Predicted effects of side-chain swaps in a nanobody against a bacterial TrpR-like protein

The target is a bacterial TrpR-like protein with the sequence: MVKIGKKEKNGELYKAILQLKDEQECYDFFQDLCTVSELRSMEQRFEVASLLDDGMIYNDILERTGASSATISRVNRSLSYGTGAYEKLFRRIKRKQDDEPV

The starting nanobody, numbered sequentially rather than by an antibody scheme, is: QVQLQESGGGLVQPGGSLRLSCAASGFTLSRYTLYWVRQAPEKGLEWVSTISRLFGRIWYKDSVKGRFTVSRDNAKNTLYLQMNSLKPEDAAQYYCATARSVRGQVSRYRGQGTQVTVSS

A model of the two together, with the target as the first chain:
């Protein structure tokens, strides 16, 4: 009988992701790992998260991304009540952009 | 005091060009999502263009795509809208606006606007 329940982090996947060296290598890896549908869904959720962090309202995000209101709501919950990973990453990205020459 | 000041509007013939400016004071534009919106008499606000805060992605309303170009000068803390090939239907009061979410609170500012008139 297959045990149904608790899912635990598979550390080997995340260690492998940390070895990816540039954007093209990341894209190639996720293309092989994911179905086309999974890849598009992952990219859409990330885009939605970034636009929510930008202060964009749901209707605008829907029009810009094509994401459903259910998807936007789920991503907003993760942004607001998740692990804090989005906030840390977006802050890091924005700080790096602010340091670049104009 | 936080302020947005639009300028550069005026009267232009069909096919002409104008460049609108939106100068910000009291805050840094690059930390906000930036919008151009417009309103013709007896019409609601109409979205024109957006630059997203984090990744700087740019969207345009379909009817202005290819004719209008939004840009930002961070050193001058100013947003621009270059409008080319202007048409009578582009005549409106143009506003710049900003948005940002901080701790779940969304801050929004909008200026007083600048008038664009297109007539032969």
């Amino acid at each position: 009988m297959v045990k149904i329940g608790k899912k635990e982090k598979n550390g080997e996947l995340y260690k492998a992701i940390l070895q990816l060296k540039d954007e093209q290598e990341c894209y190639d890896f996720f293309q092989d790992l994911c179905t086309v549908s999974e890849l598009r869904s992952m990219e859409q959720r990330f885009e939605v998260a970034s636009l929510l962090d930008d202060g964009m309202i749901y209707n605008d995000i829907l029009e810009r991304t094509g994401a459903s209101s259910a998807t936007i709501s789920r991503v907003n919950r993760s942004l607001s009540y998740g692990t804090g990973a989005y906030e840390k990453l977006f802050r890091r990205i924005k700080r790096k952009q602010d340091d670049e020459p104009v | 005091q936080v302020q947005l000041q639009e300028s550069g509007g005026g009267l232009v013939q069909p096919g002409g060009s104008l460049r609108l400016s939106c100068a910000a004071s009291g805050f840094t534009l690059s930390r906000y999502t930036l919008y151009w919106v417009r309103q013709a008499p007896e019409k609601g606000l109409e979205w024109v263009s957006t630059i997203s805060r984090l990744f700087g992605r740019i969207w345009y309303k379909d009817s202005v795509k290819g004719r209008f170009t939004v840009s930002r000068d961070n050193a001058k803390n100013t947003l621009y809208l270059q409008m080319n090939s202007l048409k009578p239907e582009d005549a409106a009061q143009y506003y710049c606006a900003t948005a940002r979410s901080v701790r779940g609170q969304v801050s929004r500012y909008r200026g007083q606007g600048t008038q664009v008139t297109v007539s032969s």

None of these binders has been made or assayed; all structures and binding effects are computed predictions.

Mutant 1 swaps L to H at position 54 and W to D at position 59, both in CDR2, and is a far poorer predicted binder than the starting design. Binder L54 originally rests against target F90, I93 and K94, while binder W59 covers target L51 and R64. The mutant cannot be placed reliably, probably because polar side chains suit these largely hydrophobic patches poorly.

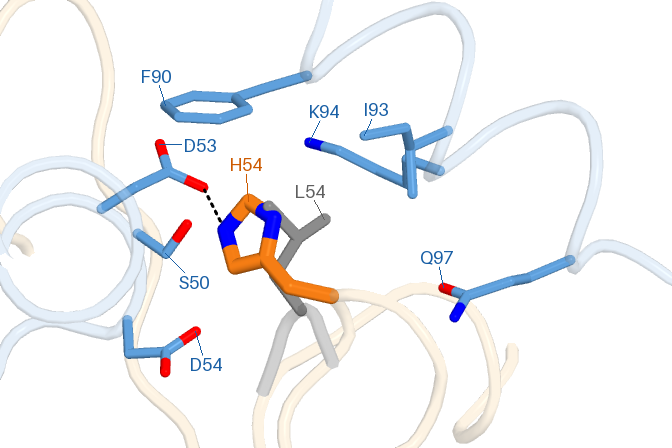
L to H at position 54, with the old side chain in gray, the new one in orange and target residues, including F90, I93 and K94, in blue. Each close-up shows one of several predicted models, with close polar atoms joined by dashes; the description keeps to bonds found in a majority of the models.

Mutant 2 swaps F to S at position 55, W to Q at position 59 and R to L at position 100, and predicted binding is greatly reduced. In CDR2, F55 normally lies against target F46, S50 and I93, whereas R100 in CDR3 only grazes the target. No dependable complex emerges. Losing two aromatic side chains is the likeliest cause.

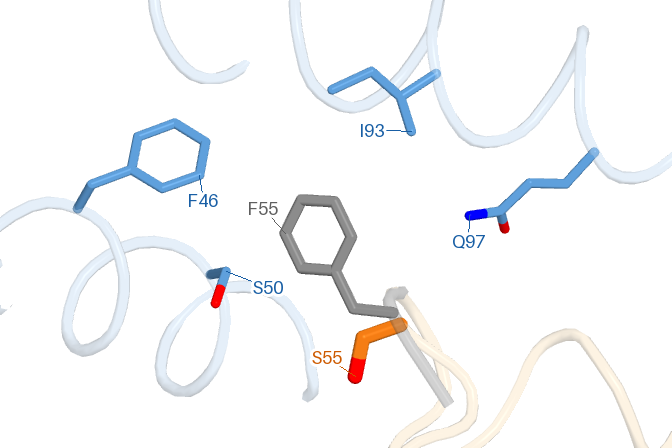
F to S at position 55, overlaid on the earlier pose, with target F46, S50 and I93.

Mutant 3 swaps R to P at position 53 in CDR2 and is expected to enhance affinity. The arginine forms salt bridges with target D53 and D54; the proline instead leans on target K94, and the binder shifts. Framework W47 leaves target R64, but binder S30 gains a hydrogen bond and R31 a salt bridge to target D98. These gains may outweigh the losses, even though binder R31 approaches the like charge of target R95. This mutant becomes the current lead.

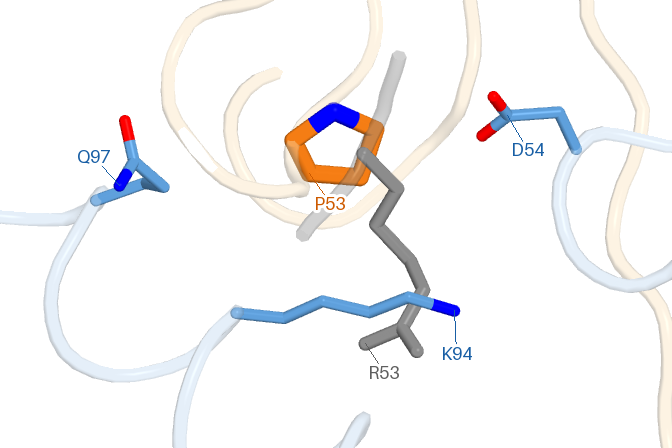
R to P at position 53, with the old binder overlaid on the new pose, beside target D54, K94 and Q97.

Mutant 4, with S to T at position 52 in CDR2, is a much poorer predicted binder than the current lead. The serine hydrogen-bonds to target D54, whereas the threonine only brushes target L51, D54 and M56. The pose moves, and binder T33 also loses contacts with target D54. The extra methyl group may be hard to accommodate beside binder P53.

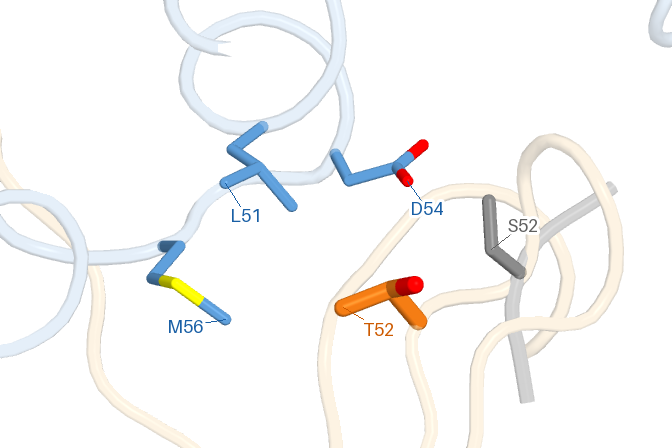
S to T at position 52, with target L51, D54 and M56.

Mutant 5 swaps S to E at position 30 in CDR1 and is expected to reduce affinity sharply. The serine sits against target Q97 and hydrogen-bonds to target D98, while the glutamate merely skims target K96. The salt bridge from binder R31 to target D98 also disappears, which suggests that the new negative charge is repelled by this aspartate.

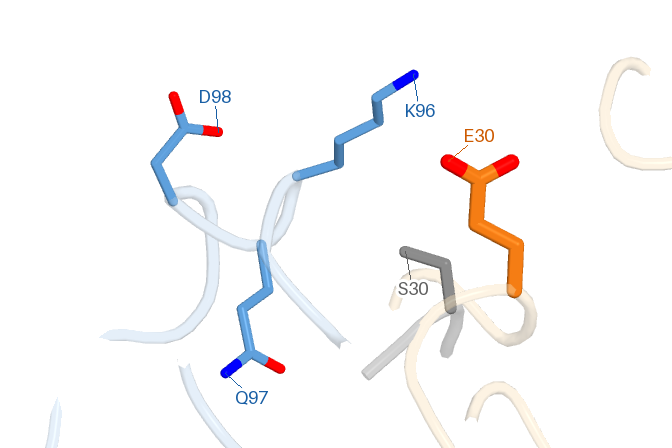
S to E at position 30, with target K96, Q97 and D98.

Mutant 6 combines S to R at position 30, F to Y at position 55 and G to I at position 104, and predicted binding is strongly reduced. In the current lead, these positions respectively bond to target D98, contact target F46 and I93, and lie close to target N76, L79 and S80. All three residues grow, so crowding is plausible, but the modelled complex is too uncertain to show it.

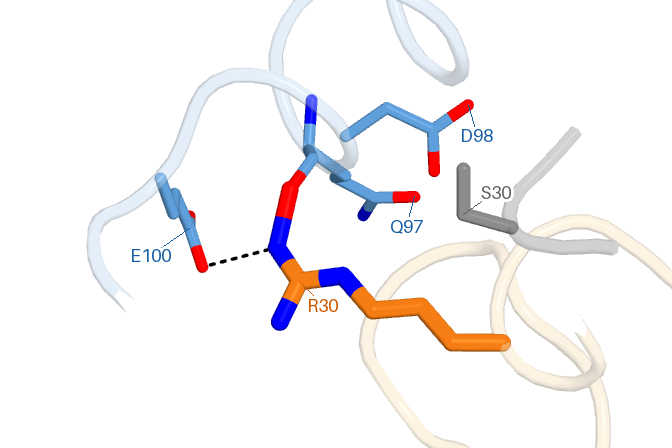
S to R at position 30, with target Q97, D98 and E100.

Mutant 7 swaps P to L at position 53, F to M at position 55 and V to A at position 102, giving a far poorer predicted binder. The proline touches target K94 and the phenylalanine target F46 and I93, while the CDR3 valine hardly reaches the target. No reliable placement is found; flexible replacements may fit less well than the two rigid rings.

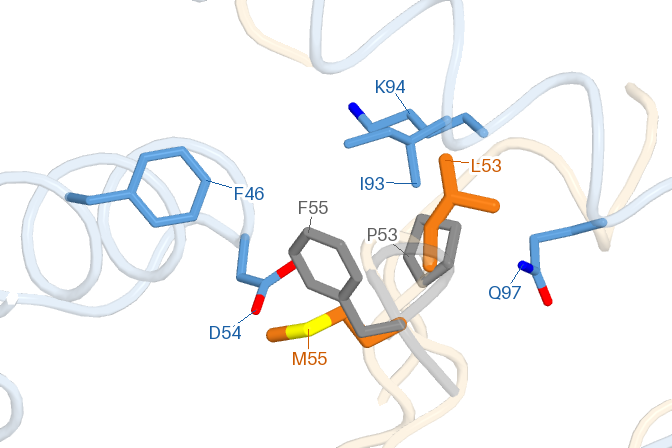
F to M at position 55 and P to L at position 53, overlaid on the earlier pose, with target F46, I93 and K94.

Mutant 8 carries S to T at position 52, A to S at position 99 and S to R at position 101, and predicted binding is reduced. In CDR3, S99 bonds to the backbone of target G55. Binder R101 keeps the serine's contact with target D53, extends to target L79 and hydrogen-bonds to target N76 and S80. However, the pose shifts and binder position 52 loses its bond to target D54, which may offset these additions.

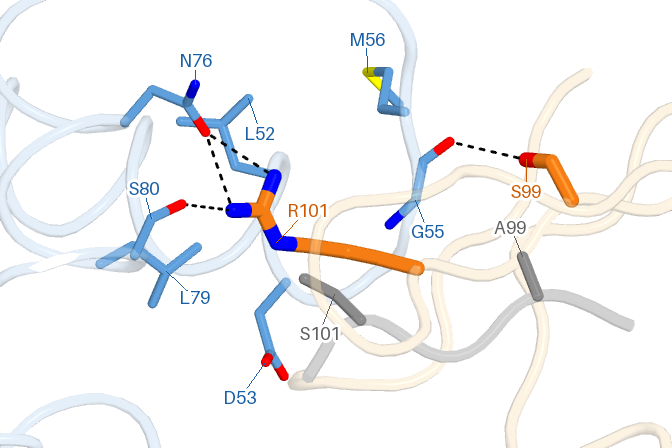
S to R at position 101 and A to S at position 99, with target D53, G55, N76, L79 and S80.

Mutant 9 has only A to S at position 99 and is a poorer predicted binder. Either side chain makes just glancing contact with target D54 and G55. Elsewhere, binder Y35 and N74 lose hydrogen bonds to the target backbone while binder T33 gains one. These mixed changes do not clearly explain the result.

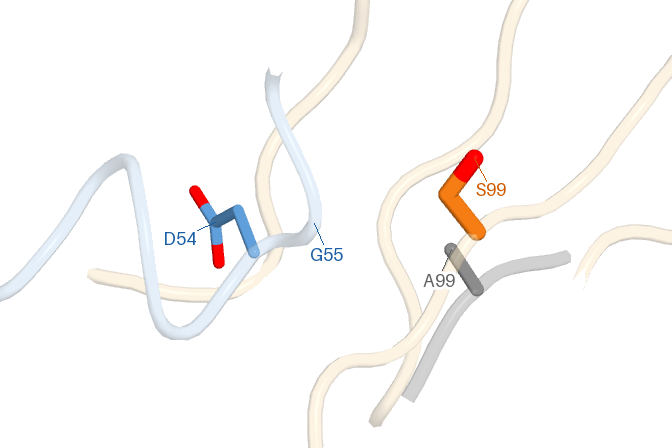
A to S at position 99, with target D54 and G55.

Mutant 10 swaps S to A at position 30, R to L at position 103 and R to S at position 108, and is expected to reduce affinity greatly. In the current lead, CDR3 residue R103 bonds to the backbone of target S80 and G82, and binder R108 to that of target G55. The swaps remove both arginines and the hydroxyl that engages target D98. Together these losses may explain why no well-defined complex is predicted.

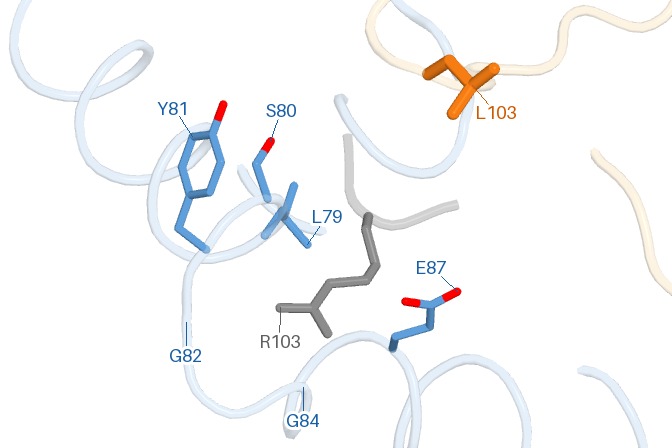
R to L at position 103, overlaid on the earlier pose, with target S80, G82 and E87.

Mutant 11 pairs A to S at position 99 with S to R at position 101, and predicted binding is reduced. Binder R101 again reaches target D53, N76, L79 and S80, and binder S99 bonds to the backbone of target D54. Binder R103 loses its backbone bond to target S80. Since the swap at position 99 is unfavorable alone, it may mask a benefit from the arginine.

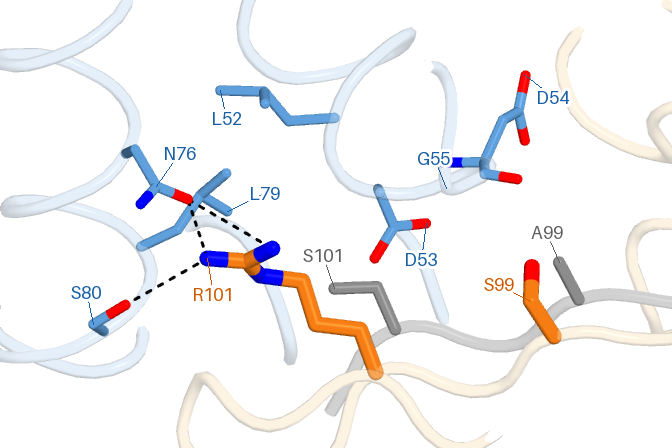
S to R at position 101 and A to S at position 99, with target D53, D54, N76, L79 and S80.

Mutant 12 swaps S to T at position 52, P to R at position 53 and S to R at position 101, and is a better predicted binder. The restored binder R53 regains its salt bridges with target D53 and D54, and binder R101 engages target D53, N76, L79 and S80. As the pose shifts, CDR1 gives up its bonds to target D98 and framework W47 returns to target R64. Binder T52 makes only light contact and seems better tolerated beside arginine than proline, although no single swap can be credited. All three carry forward in the current lead.

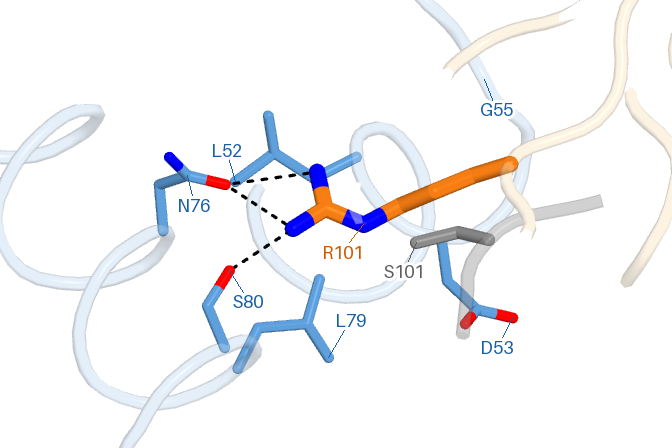
S to R at position 101, with target D53, N76, L79 and S80.

Mutant 13 swaps F to N at position 55 and W to I at position 59, and predicted binding is severely reduced. In the current lead, the phenylalanine meets target F46, S50 and I93, and the tryptophan spans target L51, M56 and R64. The mutant's position is uncertain, but a small amide and a shorter aliphatic group probably cannot cover the same surfaces.

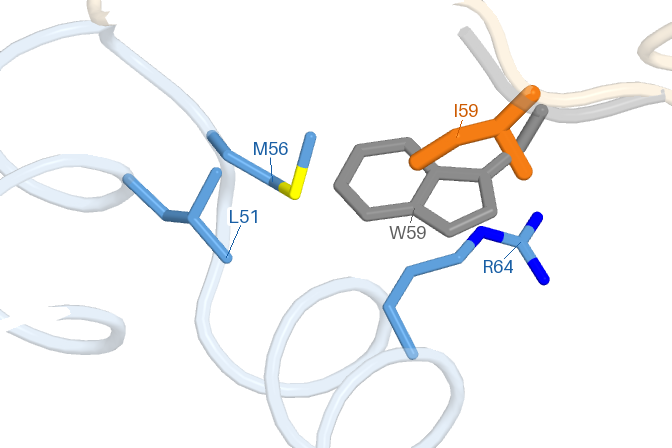
W to I at position 59, overlaid on the earlier pose, with target L51, M56 and R64.

Mutant 14, with T to R at position 33, R to N at position 53 and L to H at position 54, is a much poorer predicted binder. All three original residues engage target D54, through a hydrogen bond or salt bridge. No trustworthy complex results, plausibly because the swaps disturb this network and remove the leucine from target F90 and I93.

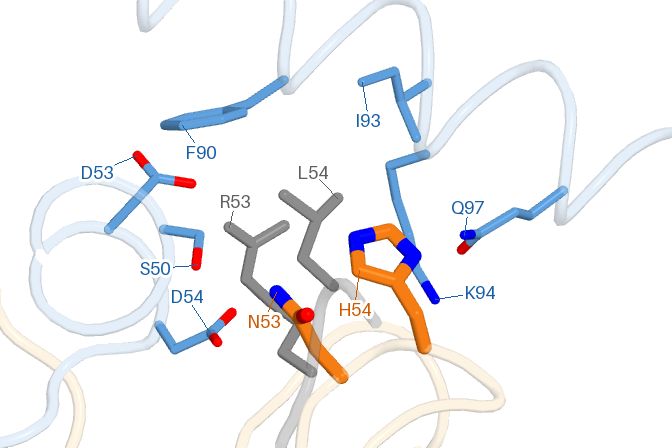
L to H at position 54 and R to N at position 53, overlaid on the earlier pose, with target D53, D54, F90 and I93.

Mutant 15 swaps R to N at position 31 and Y to L at position 35, both in CDR1, and predicted binding is improved. The arginine has no stable target contact, while the asparagine lightly touches target K94 and D98. The tyrosine grazes target G55 and M56, and the leucine makes no lasting contact. These marginal differences do not explain the gain. Both swaps join the current lead.

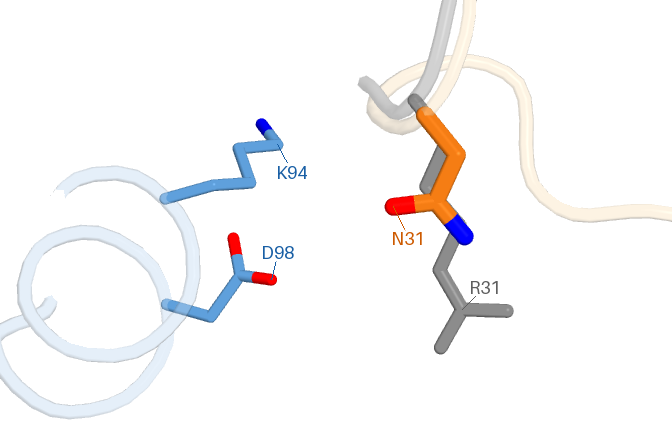
R to N at position 31, with target K94 and D98.

Mutant 16 combines N to R at position 31, T to Y at position 52 and V to T at position 106, and is expected to reduce affinity greatly. Binder R31 again lacks a steady partner. The tyrosine fits against target L51, D54, M56 and R64, bonding to the last, and CDR3 residue T106 adds target I57. However, binder L54 loses target I93 and K94, suggesting that the bulky ring gains its contacts by displacing its neighbors.

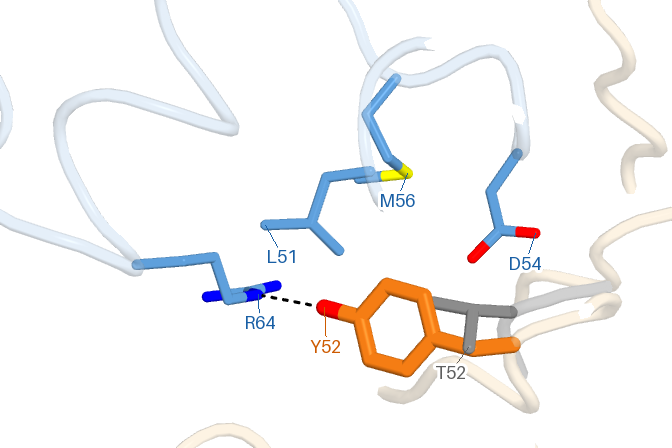
T to Y at position 52, with target L51, D54, M56 and R64.

Mutant 17 swaps F to I at position 55 and is a far poorer predicted binder. The phenylalanine nestles against target F46, S50 and I93, whereas the isoleucine retains only a faint contact with target S50. Hydrophobicity alone therefore seems insufficient, and the site probably needs the reach and flat face of the ring.

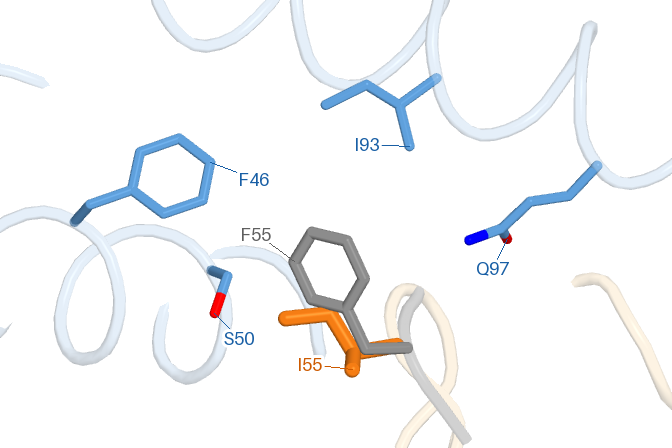
F to I at position 55, with target F46, S50 and I93.

Mutant 18 carries T to R at position 33, R to N at position 57 and A to Y at position 99, and predicted binding is greatly reduced. The swaps remove the CDR2 arginine that forms a salt bridge with target E47 and put two large side chains near target D54. Lost charge pairing and crowding are both possible, but the mutant cannot be positioned with confidence.

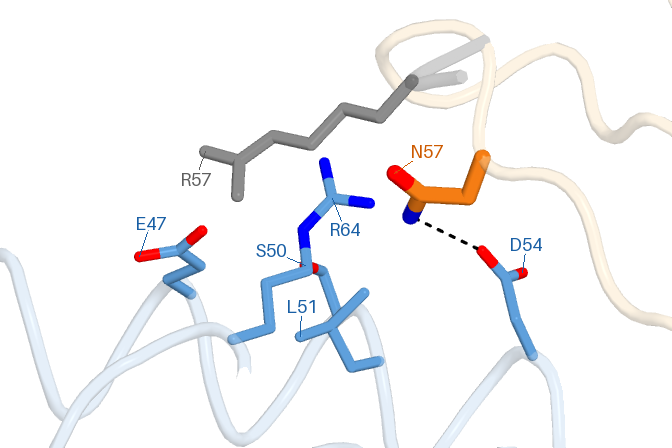
R to N at position 57, with target E47, S50 and L51.

Mutant 19 swaps N to H at position 31 and R to H at position 53, and is expected to reduce affinity sharply. Binder H31 hydrogen-bonds to target D98, and binder H53 to target D53 and D54. The arginine's salt bridges are gone, however, and binder L54 loses contact with target K94. A mostly neutral histidine is probably a weak substitute beside two aspartates, though the swaps are not tested separately.

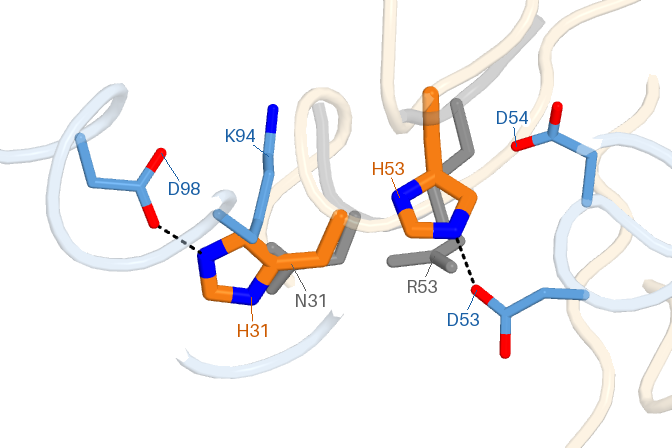
R to H at position 53 and N to H at position 31, with target D53, D54, K94 and D98.

Mutant 15 is the best design overall and a far better predicted binder than the start. It differs by R to N at position 31, Y to L at position 35, S to T at position 52 and S to R at position 101, and its interface is modelled with confidence.

Its sequence is: QVQLQESGGGLVQPGGSLRLSCAASGFTLSNYTLLWVRQAPEKGLEWVSTITRLFGRIWYKDSVKGRFTVSRDNAKNTLYLQMNSLKPEDAAQYYCATARRVRGQVSRYRGQGTQVTVSS

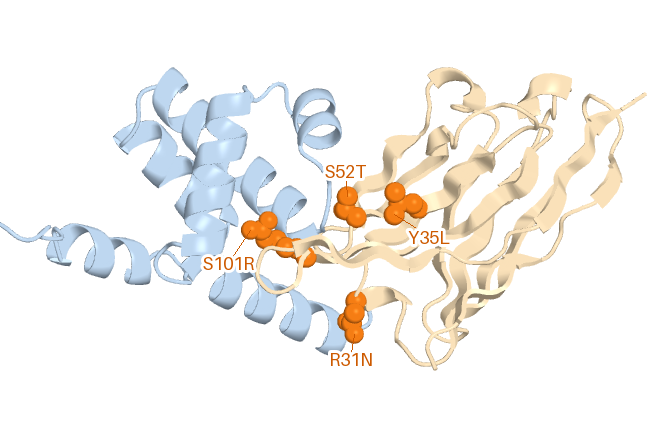
The whole final complex, with the target in pale blue, the binder in pale orange and side chains that differ from the start as orange spheres.

For this target, the predictions favor a hydrophobic CDR2 surface: leucine at binder position 54 against target F90, I93 and K94, phenylalanine at 55 against target F46, S50 and I93, and tryptophan at 59 across target L51, M56 and R64. Of these three, only position 55 is tested alone.

Around this core, they favor arginine at binder position 53 for target D53 and D54, at 57 for target E47, and at 101 to reach target N76, L79 and S80. Context matters, since proline at 53 is favored in a shifted pose, and arginine at 101 features in a gain only alongside binder T52 and R53. Small residues suit binder positions 30, 33, 52 and 99.

The predictions disfavor glutamate at binder position 30, serine at 99 and threonine at 52 beside a proline at 53. They also disfavor combinations that make the hydrophobic core smaller or more polar, add bulk near target D54, or remove binder R103 and R108. Additional contacts do not improve predicted binding reliably when established ones are lost in exchange.